# Side-chain swaps in a nanobody against a Bacillales terminase

The target was a terminase from Bacillales.

Target sequence: MAVRIKEIEKDLIARHADDPIKLSKVHRYIRFLKIDISCDKDIDKDGTTIEIENGSQRFLKQHPAVATKLAISKEIEKLEDALGIKNDTPAPSAPSSTVDDKGRTSLI

Starting nanobody: QVQLQESGGGLVQAGGSLRLSCTTSGFLSRISAISWFRQAPGEEREFVGAIAIILGPTDYADSVKGRFTISRDNAKNTFYLQMNSLKTEDTAVYYCAKHRLKLDDDEPPGIIYWGQGTQVTVSS

The two are predicted to dock like this:
């Protein structure tokens, strides 16, 4: 697999080469994408729920990366709008795409 | 449950063309990519090419550059592998896979799902 975040960065820098305000947004966007990817990697490793120990007790808690993904989501959308990036995620392909027994990756 | 479904495989003469399809039924996030791999008998799966969801950039293995093209049908959650100028060395089972964009070159692929594969046979 060879498509890397840096290929997206190069494309966006080239598109906005003469616009320093947009270039600043490009760098910020790339930073947020890297965080988003890192969060997904952590969730894939640990699941969306983690066990926390507090003294002699154990508790289940939402993985911190889930909260981070939610917190950056609106900023990512604002940056995509400002940079003219259309999200190419297709419309739901069918109602049966709601077959959610494997929905860990489709929770949004 | 099938999340990726390949189709379009078959027998083709060397020099010919074939188009494979990969239909997704799962969610594709902005940090997702779809890739094609192939596996010849007795060999490991090798990378063929990939397309990212954001902006749609592609990358290809050197062995297929200029001959194979990946594209996407936004309306149908379908990705295509157009294979032109086929050679007998292209004979393999072709798989599509869903994964995340790579952070760096040393990162192994984060394959989330594999398709079941479709056979491509190129006769001389």
């Amino acid at each position: 697999m060879a498509v890397r975040i840096k290929e997206i960065e190069k494309d966006l820098i080239a598109r906005h080469a003469d616009d320093p305000i947009k270039l600043s947004k490009v760098h910020r966007y790339i930073r947020f994408l890297k965080i988003d990817i890192s969060c997904d990697k952590d969730i894939d490793k640990d699941g969306t729920t983690i066990e926390i120990e507090n003294g002699s007790q154990r508790f289940l808690k939402q993985h911190p990366a889930v909260a981070t993904k939610l917190a950056i989501s609106k900023e990512i959308e604002k940056l995509e709008d400002a940079l003219g990036i259309k999200n190419d995620t297709p419309a739901p392909s069918a109602p049966s795409s709601t077959v959610d027994d494997k929905g860990r990756t489709s929770l949004i | 449950q099938v999340q990726l479904q390949e189709s379009g495989g078959g027998l083709v003469q060397a020099g010919g063309s074939l188009r494979l399809s990969c239909t997704t039924s799962g969610f594709l996030s902005r940090i997702s990519a779809i890739s094609w791999f192939r596996q010849a008998p007795g060999e490991e799966r090798e990378f063929v090419g990939a397309i990212a969801i954001i902006l749609g950039p592609t990358d290809y293995a050197d062995s297929v550059k200029g001959r194979f093209t990946i594209s996407r049908d936004n309306a149908k959650n379908t990705f295509y592998l157009q294979m032109n100028s086929l050679k007998t060395e292209d004979t393999a089972v072709y798989y599509c896979a869903k994964h995340r964009l790579k952070l760096d070159d040393d990162e192994p692929p984060g394959i989330i799902y594999w398709g079941q594969g479709t056979q491509v046979t190129v006769s001389s």

Every structure here was predicted, and every binding outcome was inferred from those models rather than measured.

## Step 1: Positions 33 and 101

Swapping A to V at position 33 in CDR1 and L to I at position 101 in CDR3 raised predicted affinity. V33 reached target V3, where alanine had made no steady contact, while I101 moved from V3 to target R4, I5 and I37. Together they probably covered this largely hydrophobic patch better. The variant became the template, the best design so far and the basis for further swaps.

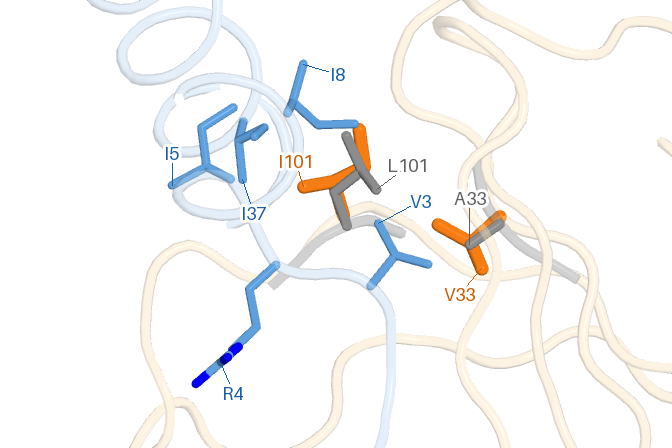
The swaps L to I at 101 and A to V at 33 (old side chains gray, new orange) beside target V3, I5 and I37 (blue). In every panel, a dashed line is a polar contact in that particular model; a bond that most other predictions lack is treated as absent in the text.

## Step 2: Positions 55 and 101

With L to W at position 55 in CDR2 and I to Y at position 101, predicted affinity fell sharply. W55 exchanged target D11 and L12 for I8, and Y101 left target R4 and I37 for V3 and I8. The binder shifted and lost packing elsewhere, suggesting that one or both rings were too bulky.

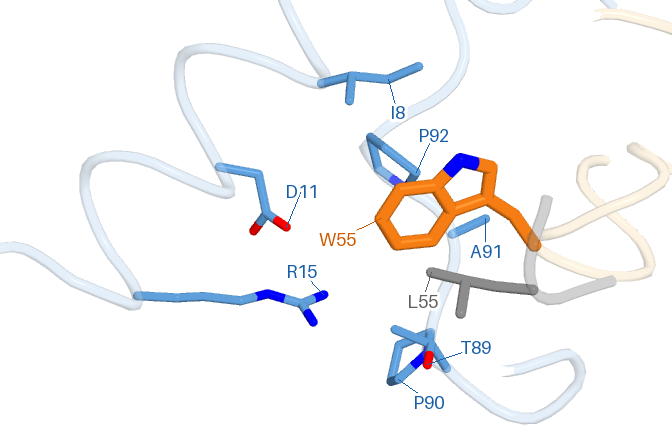
L to W at 55 near target I8, D11 and R15, with the old binder overlaid on the new pose.

## Step 3: Positions 33, 57 and 101

This step combined V to A at position 33, P to S at position 57 in CDR2 and I to L at position 101, and the modelled interface deteriorated badly. The binder docked differently. Although L101 touched a broad patch, A33 lost target V3 and S57 lost target I8, so reduced nonpolar packing was a plausible cause.

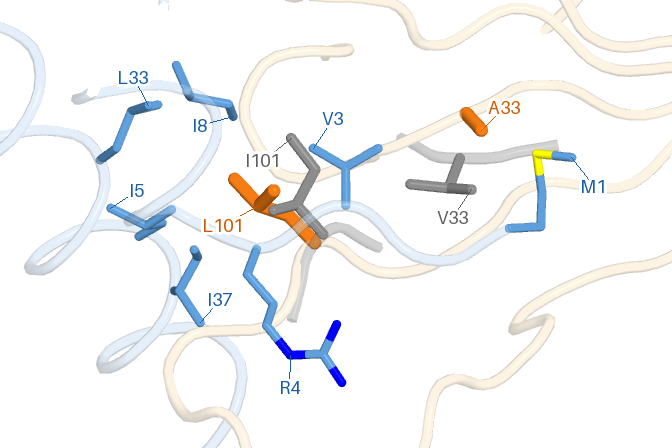
I to L at 101 and V to A at 33, with target M1, V3, I5 and I37.

## Step 4: Positions 33 and 103

Predicted affinity dropped steeply after V to Y at position 33 and L to F at position 103 in CDR3. V33 had rested against target V3, and L103 against target K34 and I37. No reliable binding geometry emerged, so crowding by the rings remained a guess.

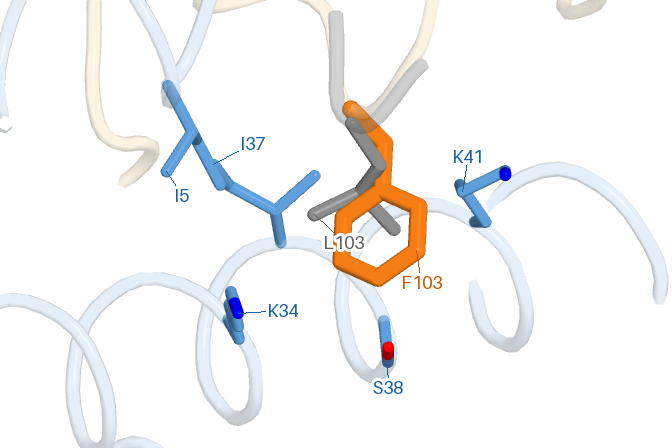
L to F at 103, with target K34, I37 and S38.

## Step 5: Positions 30 and 101

The swaps R to L at position 30 in CDR1 and I to D at position 101 sent predicted affinity far down. The variant could not be placed with confidence. Leucine could not reproduce the salt bridge from R30 to target E80, and a charged aspartate probably suited target I5 and I37 poorly.

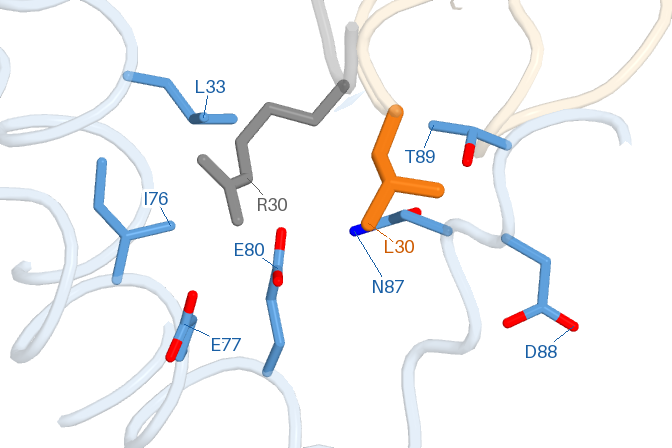
R to L at 30, overlaid on the earlier pose near target L33, I76 and E80.

## Step 6: Positions 54, 107 and 110

I to R at position 54 in CDR2 came with E to T at position 107 and G to I at position 110 in CDR3, and the modelled interface deteriorated. R54 left target I8 and L33 for a salt bridge with E80. T107 only grazed target K41, and I110 found no steady partner. The shifted pose gained salt bridges, but these apparently did not repay the lost CDR2 packing.

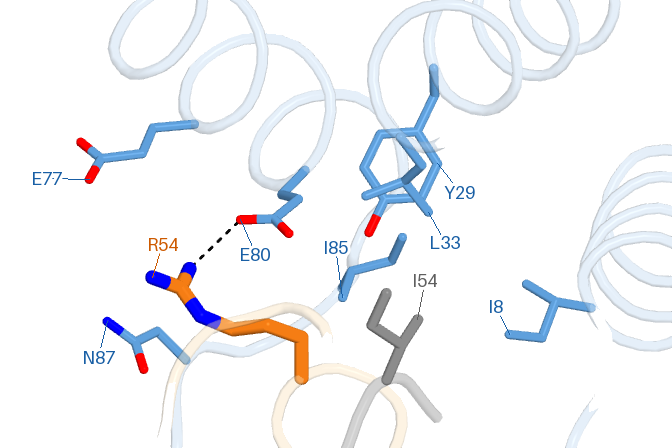
I to R at 54 among target I8, L33, E80 and N87.

## Step 7: Positions 59, 101 and 103

Predicted affinity held about steady with D to L at position 59 in CDR2, I to L at position 101 and L to I at position 103. L59 traded a hydrogen bond to the target M1 backbone for contact with A2. L101 returned to target V3, and I103 kept target K34 and I37. Similar aliphatic shapes seemed tolerable in CDR3, but the template was unchanged.

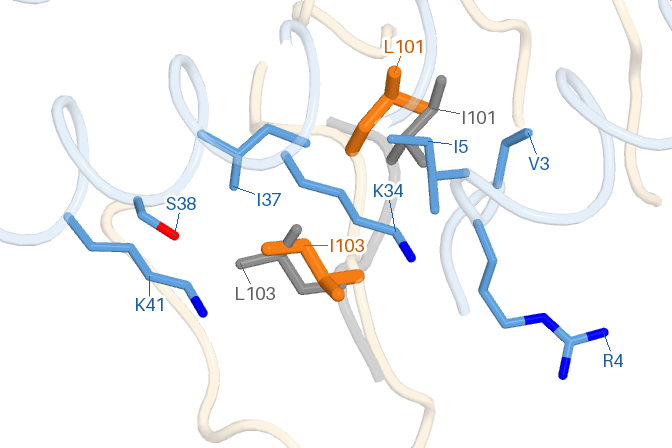
I to L at 101 and L to I at 103, with target V3, K34 and I37.

## Step 8: Positions 55 and 107

Changing L to G at position 55 and E to W at position 107 left predicted affinity roughly level. Position 55 gave up target D11, L12, R15 and I85, and position 107 gave up target K41. Binder I54 picked up target Y29 and I85, which may have compensated. Neither swap was kept.

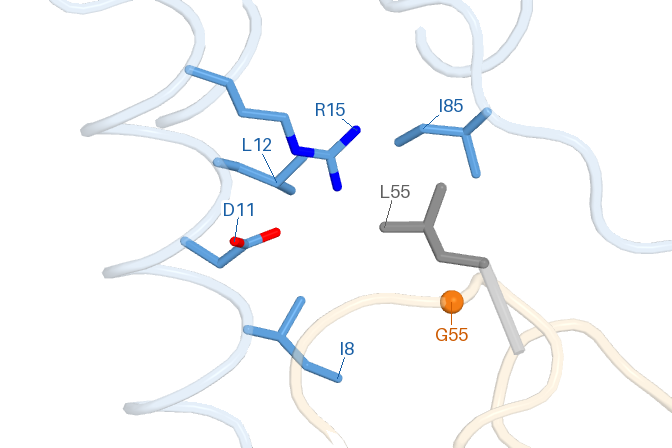
L to G at 55 beside target D11, L12, R15 and I85.

## Step 9: Positions 30, 53 and 103

After R to W at position 30, I to G at position 53 in CDR2 and L to Q at position 103, predicted affinity plunged. There was no trustworthy pose to inspect. I53 had only brushed the target, so likelier causes were losing the bridge to target E80 or putting a polar amide beside target I37, though glycine might also have loosened the loop.

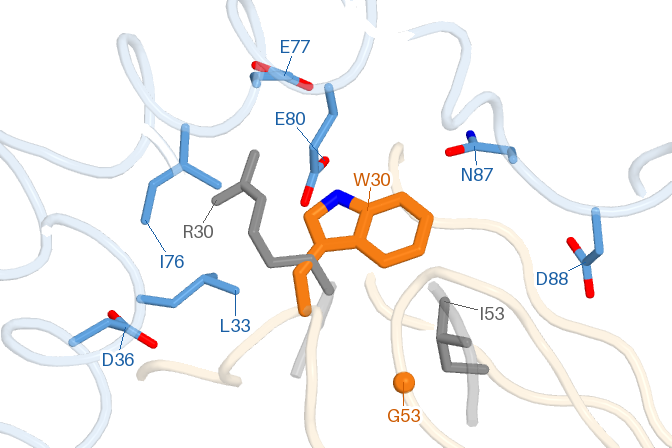
R to W at 30 and I to G at 53, with target L33, E80, N87 and D88.

## Step 10: Positions 31 and 103

The modelled interface deteriorated with I to T at position 31 in CDR1 and L to Y at position 103. T31 kept target I37 but lost D36 and D40, while Y103 retained target K34 and I37. The binder shifted and its CDR2 contacts rearranged, so neither swap could be singled out.

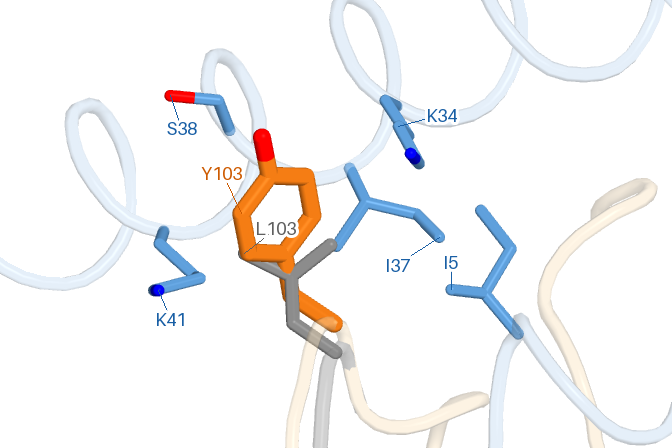
L to Y at 103 against target K34 and I37.

## Step 11: Positions 31, 50 and 57

I to V at position 31, A to M at position 50 in CDR2 and P to F at position 57 together lowered predicted affinity. M50 gained packing against target V3, but the shorter V31 lost target D36 and D40, and F57 lost target I8. Framework contacts with target D88 and P90 also disappeared as the pose moved, probably adding to the cost.

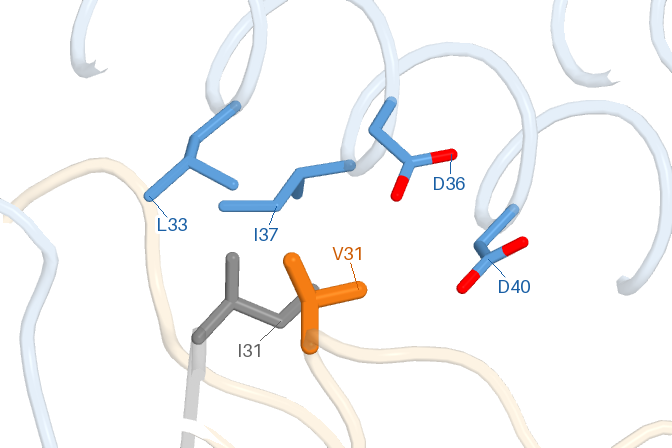
I to V at 31 near target D36, I37 and D40.

## Step 12: Positions 102, 107 and 110

Three CDR3 swaps, K to I at position 102, E to D at position 107 and G to D at position 110, improved the modelled interface. I102 preserved the backbone hydrogen bonds to target V3 and I5. Isoleucine favors such strand-like pairing, and removing a positive charge beside target R4 may also have helped.

Neither new aspartate made steady contact, but in the shifted pose binder D106 formed a salt bridge with target K41 and binder D104 met target K6. All three swaps entered the template.

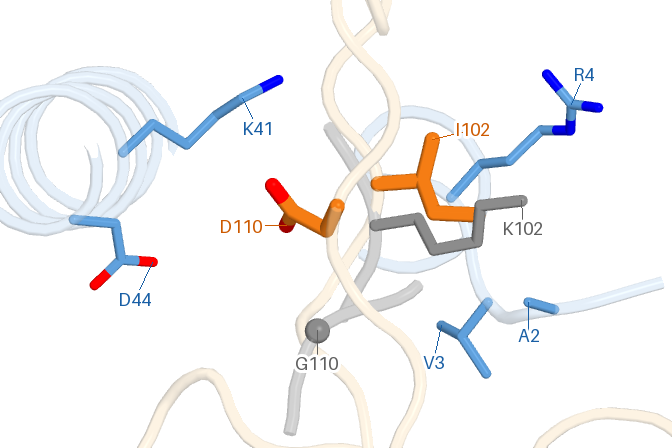
K to I at 102 and G to D at 110, with target V3, R4, K41 and D44.

## Step 13: Positions 31, 54 and 55

Predicted affinity fell with I to L at position 31, I to T at position 54 and L to F at position 55. L31 exchanged target D40 for D36, T54 loosened from target I85, and F55 left target D11, L12 and R15 for Y29 and I85. Binder R30 also lost packing against target L33 and E80, so the cost may have extended beyond the swapped residues.

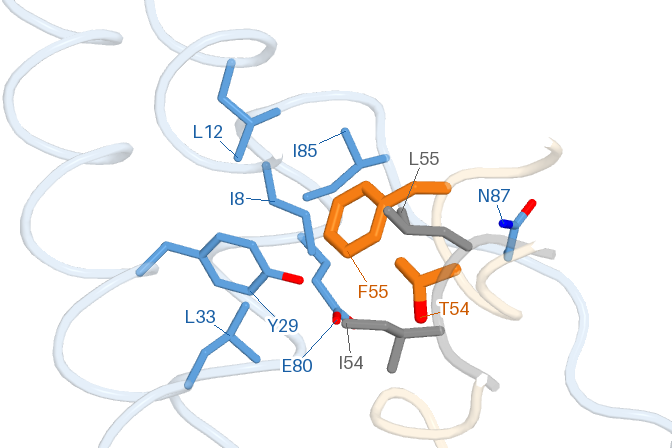
L to F at 55 and I to T at 54 among target I8, L12, Y29 and I85.

## Step 14: Positions 31, 104 and 110

With I to M at position 31, D to W at position 104 in CDR3 and D to Q at position 110, the modelled interface deteriorated severely. M31 traded target D40 for L33, and Q110 remained unengaged. D104 had touched target K6 and formed a salt bridge with K34, whereas tryptophan merely skimmed target R4. The bridge from binder D106 to target K41 also broke, pointing to poorer charge matching.

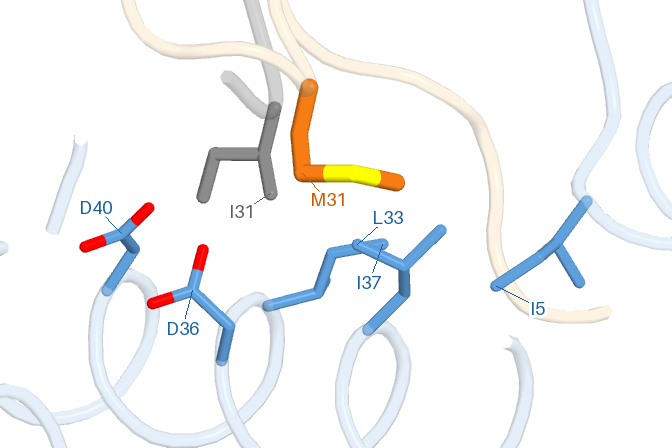
I to M at 31 beside target L33, I37 and D40.

## Step 15: Positions 102, 104 and 110

Swapping I to F at position 102, D to N at position 104 and D to G at position 110 brought predicted affinity down. F102 kept the backbone pairing and G110 barely reached target D44, but N104 lost target K6 and K34. Asparagine resembles aspartate without its charge, so that charge may have mattered, although salt bridges formed elsewhere and packing against target V3 and I8 also thinned.

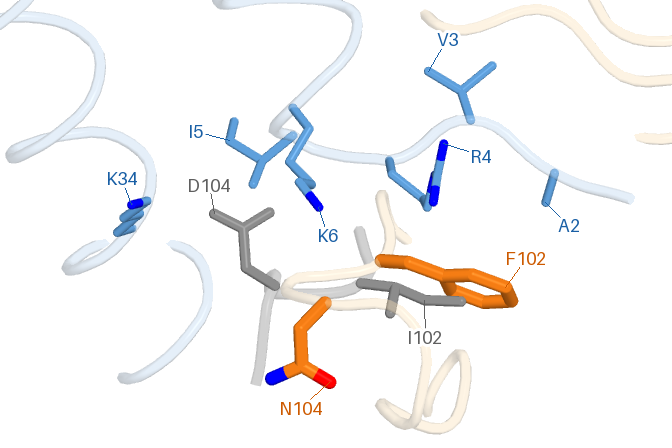
I to F at 102 and D to N at 104, with target V3, I5, K6 and K34.

## Step 16: Positions 31, 99 and 100

I to T at position 31 came with H to Q at position 99 and R to I at position 100 in CDR3, and predicted affinity rose. T31 lay against target D36, I37 and D40 and hydrogen-bonded to D40, as did binder S29. Q99 eased away from target A2. I100 gave up arginine's salt bridge with target D44 but kept its packing against D40 and K41.

The new hydrogen bonds may have outweighed that loss. T31 had made no such bond in step 10, so its value seemed to depend on the accompanying swaps. All three changes were kept.

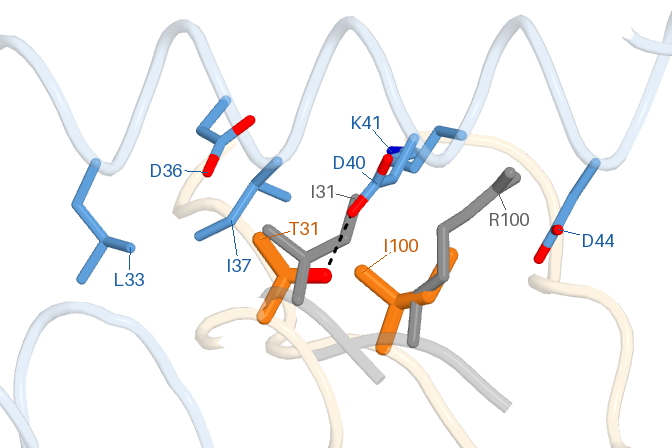
I to T at 31 and R to I at 100 along target D36, I37, D40, K41 and D44.

## What the predictions favored

The best design combined steps 1, 12 and 16, with a confidently modelled interface and predicted affinity far above that of the start.

Final nanobody: QVQLQESGGGLVQAGGSLRLSCTTSGFLSRTSVISWFRQAPGEEREFVGAIAIILGPTDYADSVKGRFTISRDNAKNTFYLQMNSLKTEDTAVYYCAKQIIILDDDDPPDIIYWGQGTQVTVSS

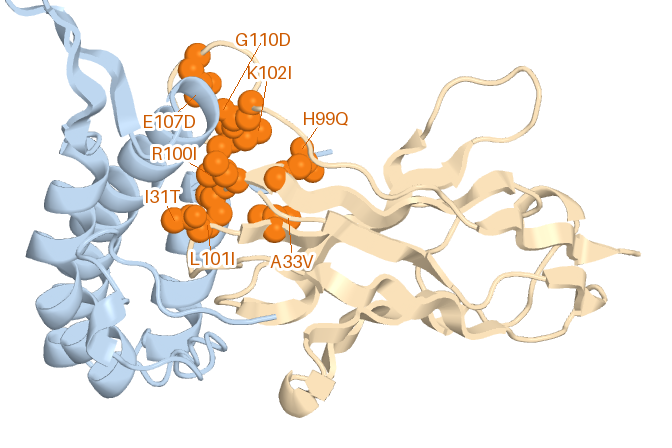
The final complex, with the target pale blue, the binder pale orange and side chains that differ from the start as orange spheres.

Because swaps always came in groups, individual preferences were inferences. The predictions favored a CDR3 that paired its backbone at position 102 with target V3 and I5, flanked by aliphatic residues at 101 and 103 covering target I5 and I37. Valine at 33 added packing against target V3. Acidic residues later in CDR3 suited target K6, K34 and K41, with D104 worth preserving.

In CDR1, the models favored arginine at 30 to bridge target D36 and E80, and hydroxyl groups at 29 and 31 when they could reach target D40. Hydrophobic residues at 54 and 55 covered target I8, L12 and I85, although the side chain at 55 was dispensable in one variant.

The predictions disfavored combinations that removed R30 or D104, made 54 or 101 polar or charged, or placed aromatic rings at 33, 55, 101 or 103.